Substitutions in a minibinder against a ClbS/DfsB family protein

The site on this bacterial ClbS/DfsB family four-helix bundle protein poses a mixed chemical problem. Tryptophans offer broad nonpolar faces, but among them lie asparagines, lysines and backbone groups that are costly to take out of water without a new partner. A binder has to accommodate both kinds of surface.

Target sequence: MPLPCNKAELLLNFDSAYSKLIKELATIPEQDTRLPEIEGKISACDLLAYQIGWGRLLLQWDKDELQGKPAQMPAPGFKWNQLGLLAQSFYTRHCNSSLSQLHAEFAELAGQIRQFILDNEESTLFEQDKRKWAGDKWPIVKWIQVNTIAPYQSACSKLRRWKKHQSLPAAERPSDSASAKP

Starting binder, 68 residues: SLKGMTAEEVVEEQVKKGKLKNAKEAELLLKILQAIDSGTDFDDNIFELFEFYQQNSGLVAKIEEERQ

Predicted complex (target, then binder):
């Protein structure tokens, strides 16, 4: 996935990916929102909780550093080899939320991410070595893409595949072990 | 079931099943599984591994479940 060239393109790409994901979620009947049928035995609600979790962490990393605290990456109490456990913590945190409640949290988060982009200078977002939490290889814009735009697009693909699978007669449904990568 | 398989054996199985696009994805998956098995953090290699994970978290979750 190519990086956006400037803040205007970054905002357009973010808003496009956000809107497409919301559109895919909007067609899910209420009784189906918690079916654990997406790859990894997760529901549509879990998929959205995953996006909320990573977006909030992105903002928290920068907030902590700007307050003079080192960012705890990927998250407090989790190492980079524990991303599966971290994802489970997102699912557990939101396990009692309806899809409608998750939509509201996600909309608020999307506004906060958009404001984060707007509040930072273009050189801060697009040049390397502007934040300790971002490390020395990725500019902040790449971290934004990997924590938002890319997983939103992946979630859309997973939702589209899941919906297509639901529409097939049971005898024709492919098994998870035979499925193409999401 | 993937129970009892080494990280290398798991990756070979995913390649055989067509779950990975290319050799680079197989390399990144192997590193993720080895780090999980050893309990070793990625401090020097997180960038490519995290990008791959965000594109393939469902596959990784499925592998972790099937290895239990």

All structures and binding effects here are computed estimates that await experimental confirmation.

At the start, the binder's second helix and the following loop meet the target loop K79–N81. The binder's third helix runs across target W80, W138, W143, W54 and Y50, and forms salt bridges with target K142 and K41. Every substitution is in the binder, and each mutant is compared with the parent, the best design so far.

1. In terms of predicted binding, K17→T, K21→S and Q55→N leave the binder on par with the parent. Positions 17, in helix 1, and 21, in a loop, have no lasting target contact before or after. In helix 3, Q55 grazes target S154, and the shorter asparagine grazes A150 and S154. These positions appear peripheral, and the parent stays.

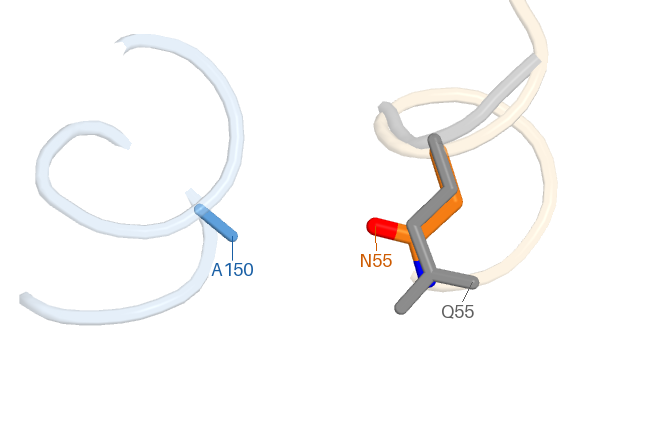
Q55→N beside target A150, with the old side chain gray, the new one orange and the target's residues blue. Dashes in these pictures mark polar contacts in a single prediction; the text goes by what most predictions agree on, which may be fewer bonds.

2. On a quick pass, F42→I seems to help modelled binding. This loop residue rests against target W80 and N81 as either phenylalanine or isoleucine, while neighboring binder D41 loses its packing against W80. A compact, branched hydrophobe may fit here more easily than a ring, although the unchanged partners do not establish why. This mutant becomes the parent.

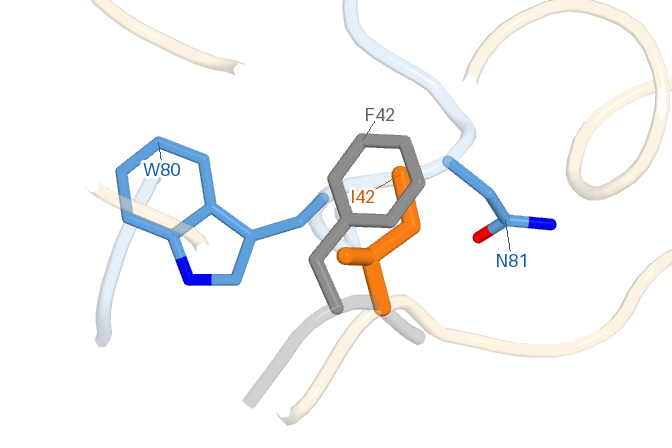
F42→I beside target W80 and N81.

3. Introducing A35→S, F47→P and F50→H leaves predicted affinity about unchanged. In helix 2, S35 keeps the backbone hydrogen bond to target N81 and adds a side-chain bond. In helix 3, P47 retains target W138 and W143 but gives up G135 and K137, while H50 loses target W138 and V146 and hydrogen-bonds to N147. Binder D41 gains a salt bridge to target K79 but loses its bond to the W80 backbone. Gains and losses may cancel, and the parent is retained.

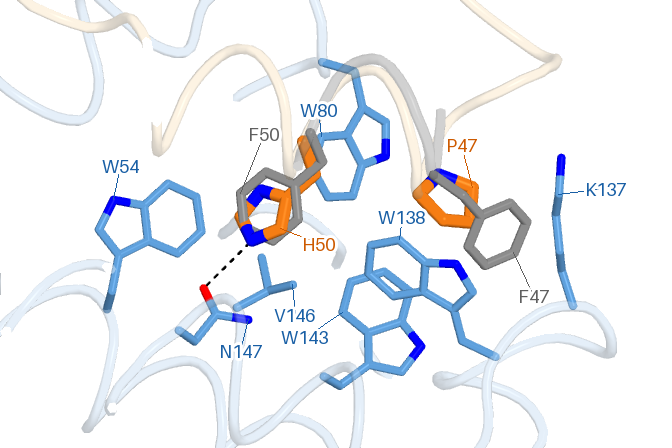
F50→H and F47→P among target W54, W80, K137, W138, W143, V146 and N147.

4. The variant with I42→E and F50→Q loses a great deal of predicted affinity. Glutamate at 42 no longer holds target W80 or N81. Binder F50 lies among target W54, W80, W138, W143, V146 and N147, whereas glutamine only meets W80 and hydrogen-bonds to N147. The salt bridge from binder E65 to target K41 also disappears. Lost nonpolar contact is the likely cost, though it cannot be divided between the substitutions. Neither is kept.

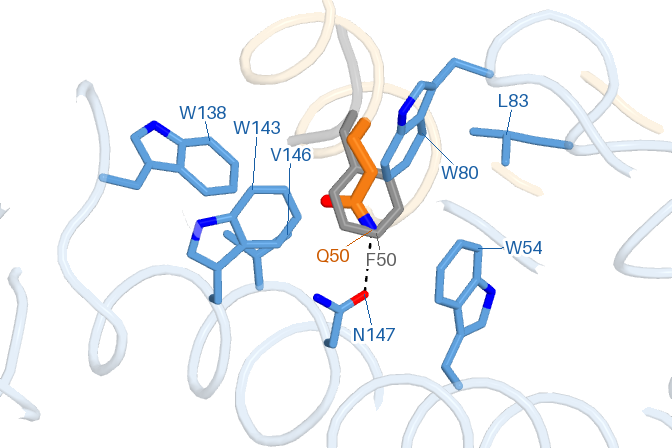
F50→Q among target W54, W80, W138, W143, V146 and N147.

5. The computed affinity conferred by G58→E, A61→S and E66→L, all in helix 3, trails that of the parent. Where glycine only skims the target, E58 lies against target E39 and K158 and forms a salt bridge with the lysine. S61 loses alanine's faint contact with target G40, and position 66 has no stable partner in either form. The new salt bridge does not rescue the set, perhaps because it also brings like charges together at target E39. The parent stands.

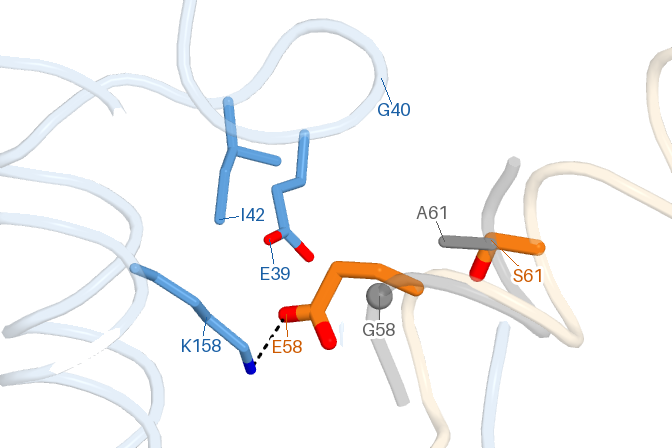
G58→E and A61→S near target E39, G40, I42 and K158.

6. In terms of binding the target, I46→V with F47→P is predicted to make the binder superior to the parent. Valine keeps isoleucine's contact with target W80. Proline stays against target W138 and W143 but lacks phenylalanine's reach to G135 and K137, and binder F50 also loses W138. Added contact therefore does not explain the gain. Proline is often well tolerated near the beginning of a helix and may steady this end of helix 3, but neither substitution is isolated. Both pass into the new parent.

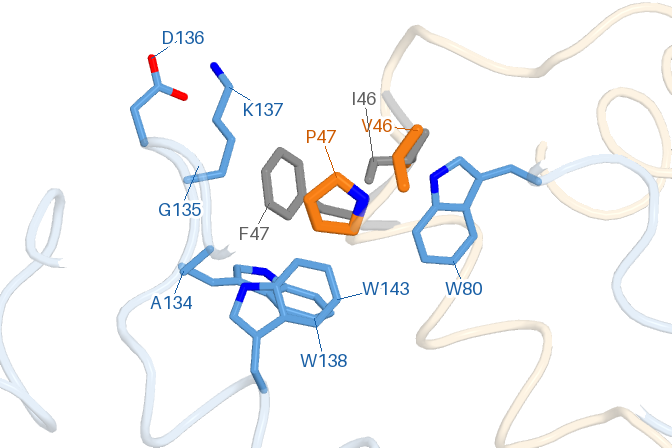
F47→P and I46→V near target W80, G135, K137, W138 and W143.

7. At first look, V46→I with S57→P seems to hurt predicted binding badly. The restored isoleucine still meets target W80. S57 only brushes target Y50 and K158 in this parent, while proline presses against K158 and makes a backbone hydrogen bond to it. However, the binder shifts, losing packing between its E51 and target V146 and between its E65 and target K41. Proline has no backbone NH and plausibly distorts the middle of helix 3, though the reversion may contribute. The pair is dropped.

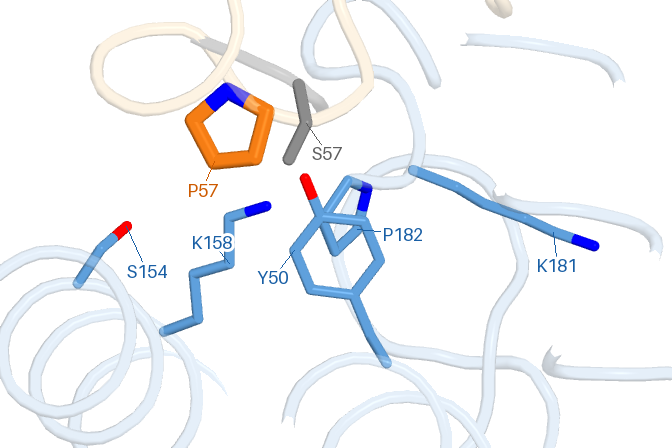
S57→P near target Y50, S154 and K158.

8. Introducing L49→G, Y53→H and E65→V sharply decreases computed affinity. All lie in helix 3. Glycine loses leucine's light touch on target L83, histidine still meets L83 but lacks tyrosine's hydrogen bond to its backbone, and valine abandons the salt bridge with target K41. The binder moves, and its A35 and D41 lose their bonds to the target loop. Glycine may also loosen the helix, so several causes are plausible. None of these substitutions is kept.

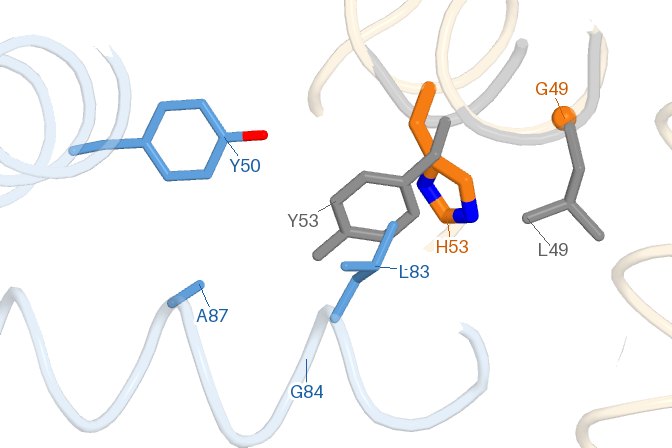
Y53→H and L49→G near target Y50, L83, G84 and A87.

9. The Q34→E variant roughly keeps its predicted affinity. Neither the amide nor the acid at this helix 2 position engages the target consistently, which probably explains why the added charge matters little. The parent is unchanged.

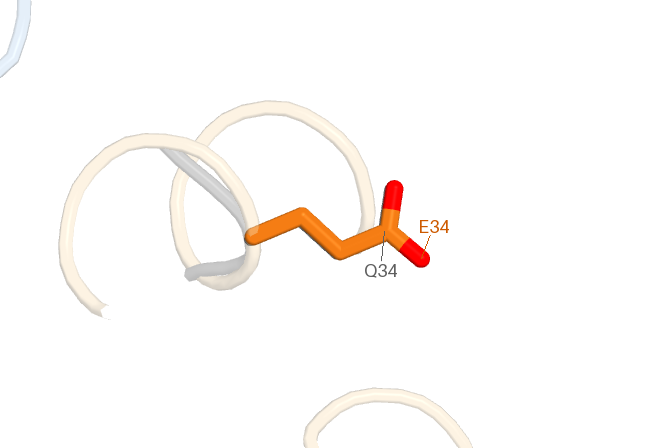
Q34→E, with no target residue close enough to be drawn.

10. The expected affinity with T40→E about equals that of the parent. This loop residue hydrogen-bonds to target N81 through its backbone, which glutamate can do as well as threonine. Binder G39 gains a backbone bond to N81 too, without evident benefit. Threonine stays.

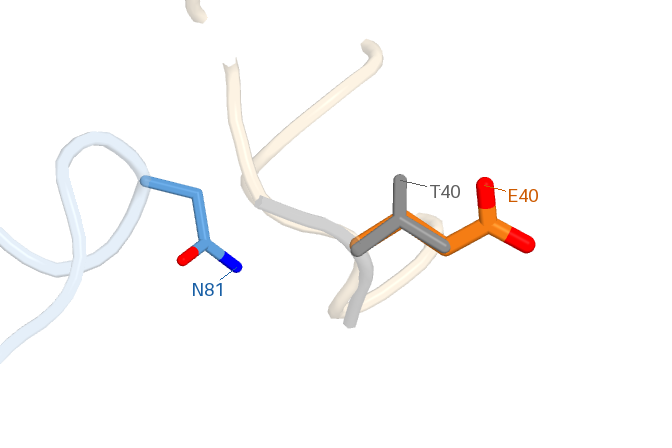
T40→E beside target N81.

11. For modelled binding, I42→K with Q54→R makes the binder inferior to the parent. Lysine loses the loop's contact with target W80 and N81, as glutamate does in mutant 4, suggesting that neither charge can stand in for a hydrophobe. In helix 3, Q54 hydrogen-bonds to target Y50 and the V146 backbone. Arginine lies along target W54, V146 and P151 but makes neither bond. Either loss could account for the result, and the parent remains.

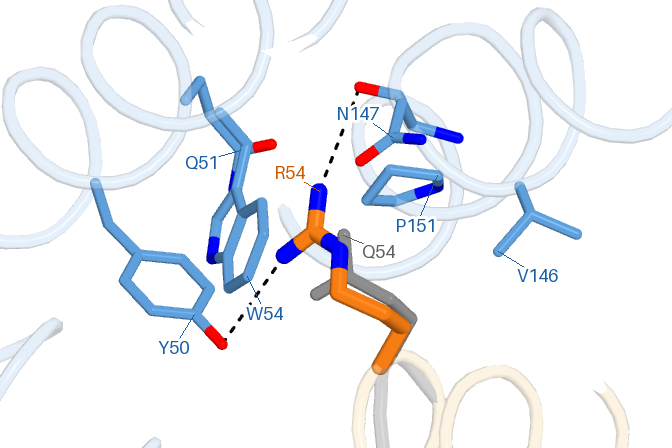
Q54→R among target Y50, W54, V146, N147 and P151.

12. On a quick pass, E66→R seems to hurt computed binding severely. Neither side chain has a persistent target partner, so direct contacts do not explain this. Elsewhere, binder E65 loses its salt bridge with target K41, and binder A35 its bond to target N81. Binder E64 and R67 now reach target G84 and N81, respectively, suggesting that the charge reversal favors a different placement of helix 3. Glutamate is retained.

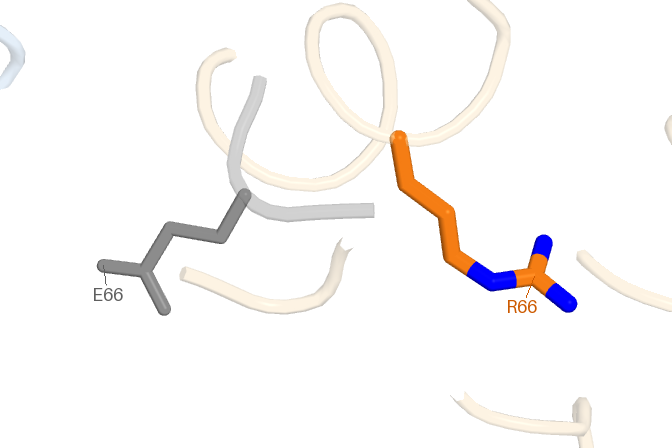
E66→R, with the old binder laid onto the new pose and no target residue close enough to be drawn.

13. Introducing F50→M greatly decreases predicted affinity. Methionine still reaches target W54, W80, W143 and V146, but loses N147, and the binder settles differently. Binder E51 leaves target W138, binder Q54 leaves target W54, and binder Y53 loses its bond to the target L83 backbone. Hydrophobicity alone seems insufficient: a flat, rigid ring may be needed to seat the helix among the tryptophans. F50 stays.

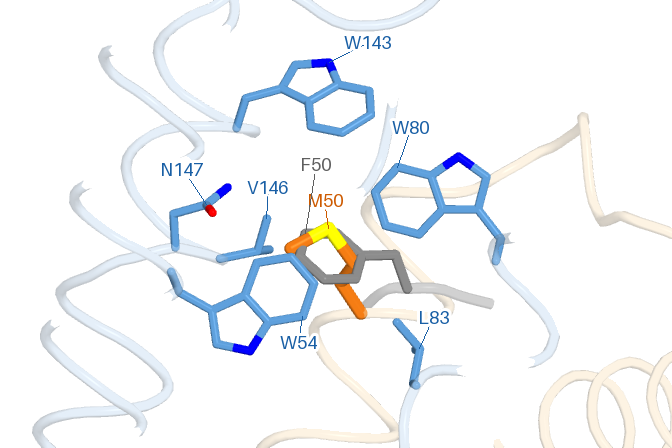
F50→M among target W54, W80, L83, W143, V146 and N147.

14. The F50→H variant loses modelled affinity. Histidine keeps target W54, W80 and W143 and hydrogen-bonds to N147, but gives up V146. Binder Q54 also trades its bond to the target V146 backbone for one to N147. The loss is milder than with methionine, consistent with a smaller, more polar ring partly replacing phenylalanine. In mutant 3, the accompanying substitutions may mask this cost. The parent is kept.

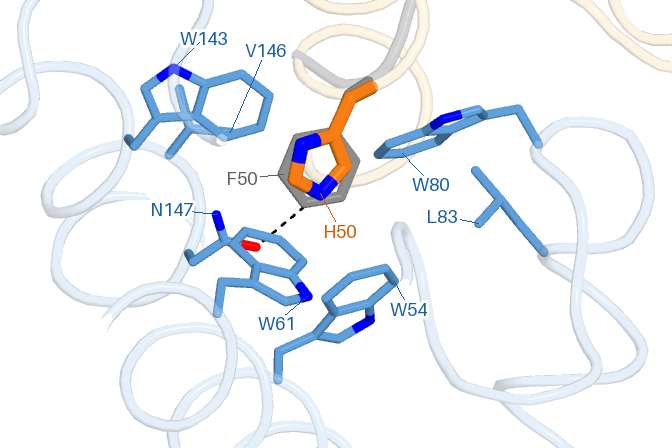
F50→H among target W54, W80, W143, V146 and N147.

15. The predicted affinity conferred by V46→Q and G58→K falls far behind that of the parent. In the parent, V46 rests on target W80 and G58 skims target E39, G40 and K158. The mutant cannot be placed reliably on the target, so its contacts are unknown. A polar group against tryptophan or a long cation near target K158 could be unfavorable, but both ideas are conjecture. Neither substitution goes forward.

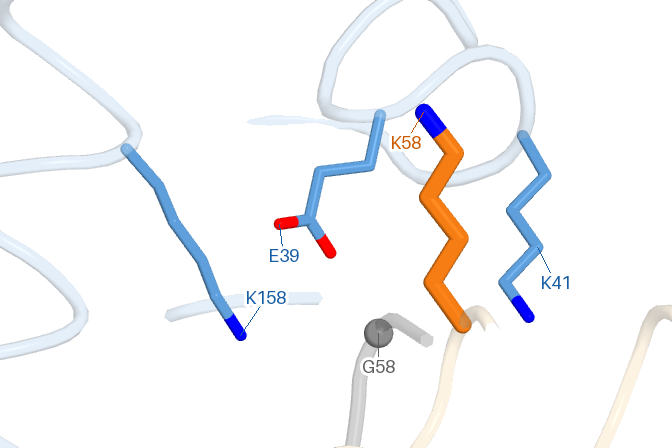
G58→K near target E39, K41 and K158.

16. In terms of computed binding, F50→I makes the binder far inferior to the parent. Like methionine, isoleucine retains target W54, W80, W143 and V146 and loses N147. Binder Y53 again loses its bond to the target L83 backbone, and binder Q54 loses its bond to target Y50. The branched shape that suits position 42 apparently cannot replace a ring here. F50 is retained.

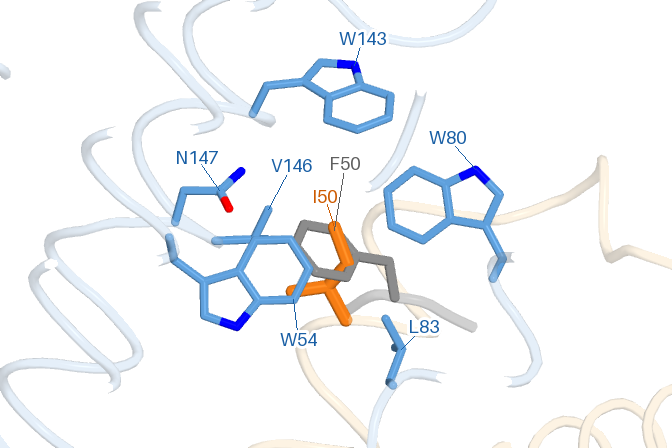
F50→I among target W54, W80, L83, W143, V146 and N147.

17. At first look, K24→R, I32→L and S57→V seem to help predicted binding. In helix 2, position 24 remains without a steady partner, and L32 gains a glancing contact with target W80. In helix 3, valine sits against target Y50, which serine only brushes, while binder Q54 loses contact with target W54. Nonpolar contact with the tyrosine ring is the most visible explanation, although no substitution is tested alone. All three are carried forward.

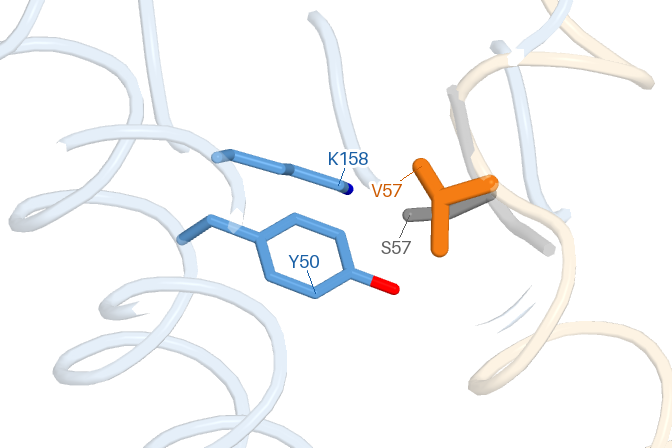
S57→V beside target Y50 and K158.

Mutant 17 is the best design overall. It carries K24→R, I32→L, F42→I, I46→V, F47→P and S57→V, has a confidently modelled interface, and is predicted to bind far better than the starting binder.

Final sequence: SLKGMTAEEVVEEQVKKGKLKNAREAELLLKLLQAIDSGTDIDDNVPELFEFYQQNVGLVAKIEEERQ

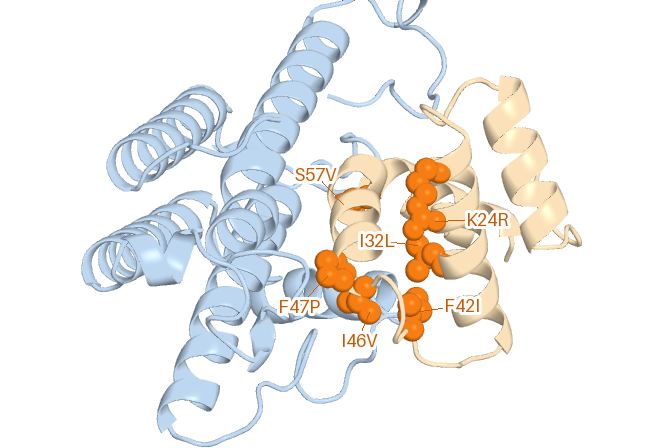
The final complex, with the target pale blue, the binder pale orange and side chains that differ from the start shown as orange spheres.

The predictions favor a binder built around phenylalanine at position 50, set among target W54, W80 and W143. Around it they favor compact nonpolar residues: isoleucine at 42 and valine at 46 against target W80, proline at 47 against W138 and W143, and valine at 57 against Y50. Of these, only the gain at 42 is isolated. The favored polar contacts join binder E51 to target K142, binder Y53 to the target L83 backbone, binder Q54 to target Y50 and the V146 backbone, and binder E65 to target K41. Binder D41 and the backbone at 35 and 40 hold the target loop at W80 and N81.

The predictions disfavor methionine, isoleucine or, less strongly, histidine at binder position 50, and arginine at 66 despite its lack of direct contact. On the weaker evidence of combined substitutions, they also argue against charge at 42, long charged residues at 58, proline or new glycine at 57 and 49 respectively, and replacements that remove the polar bonds of 53, 54 or 65.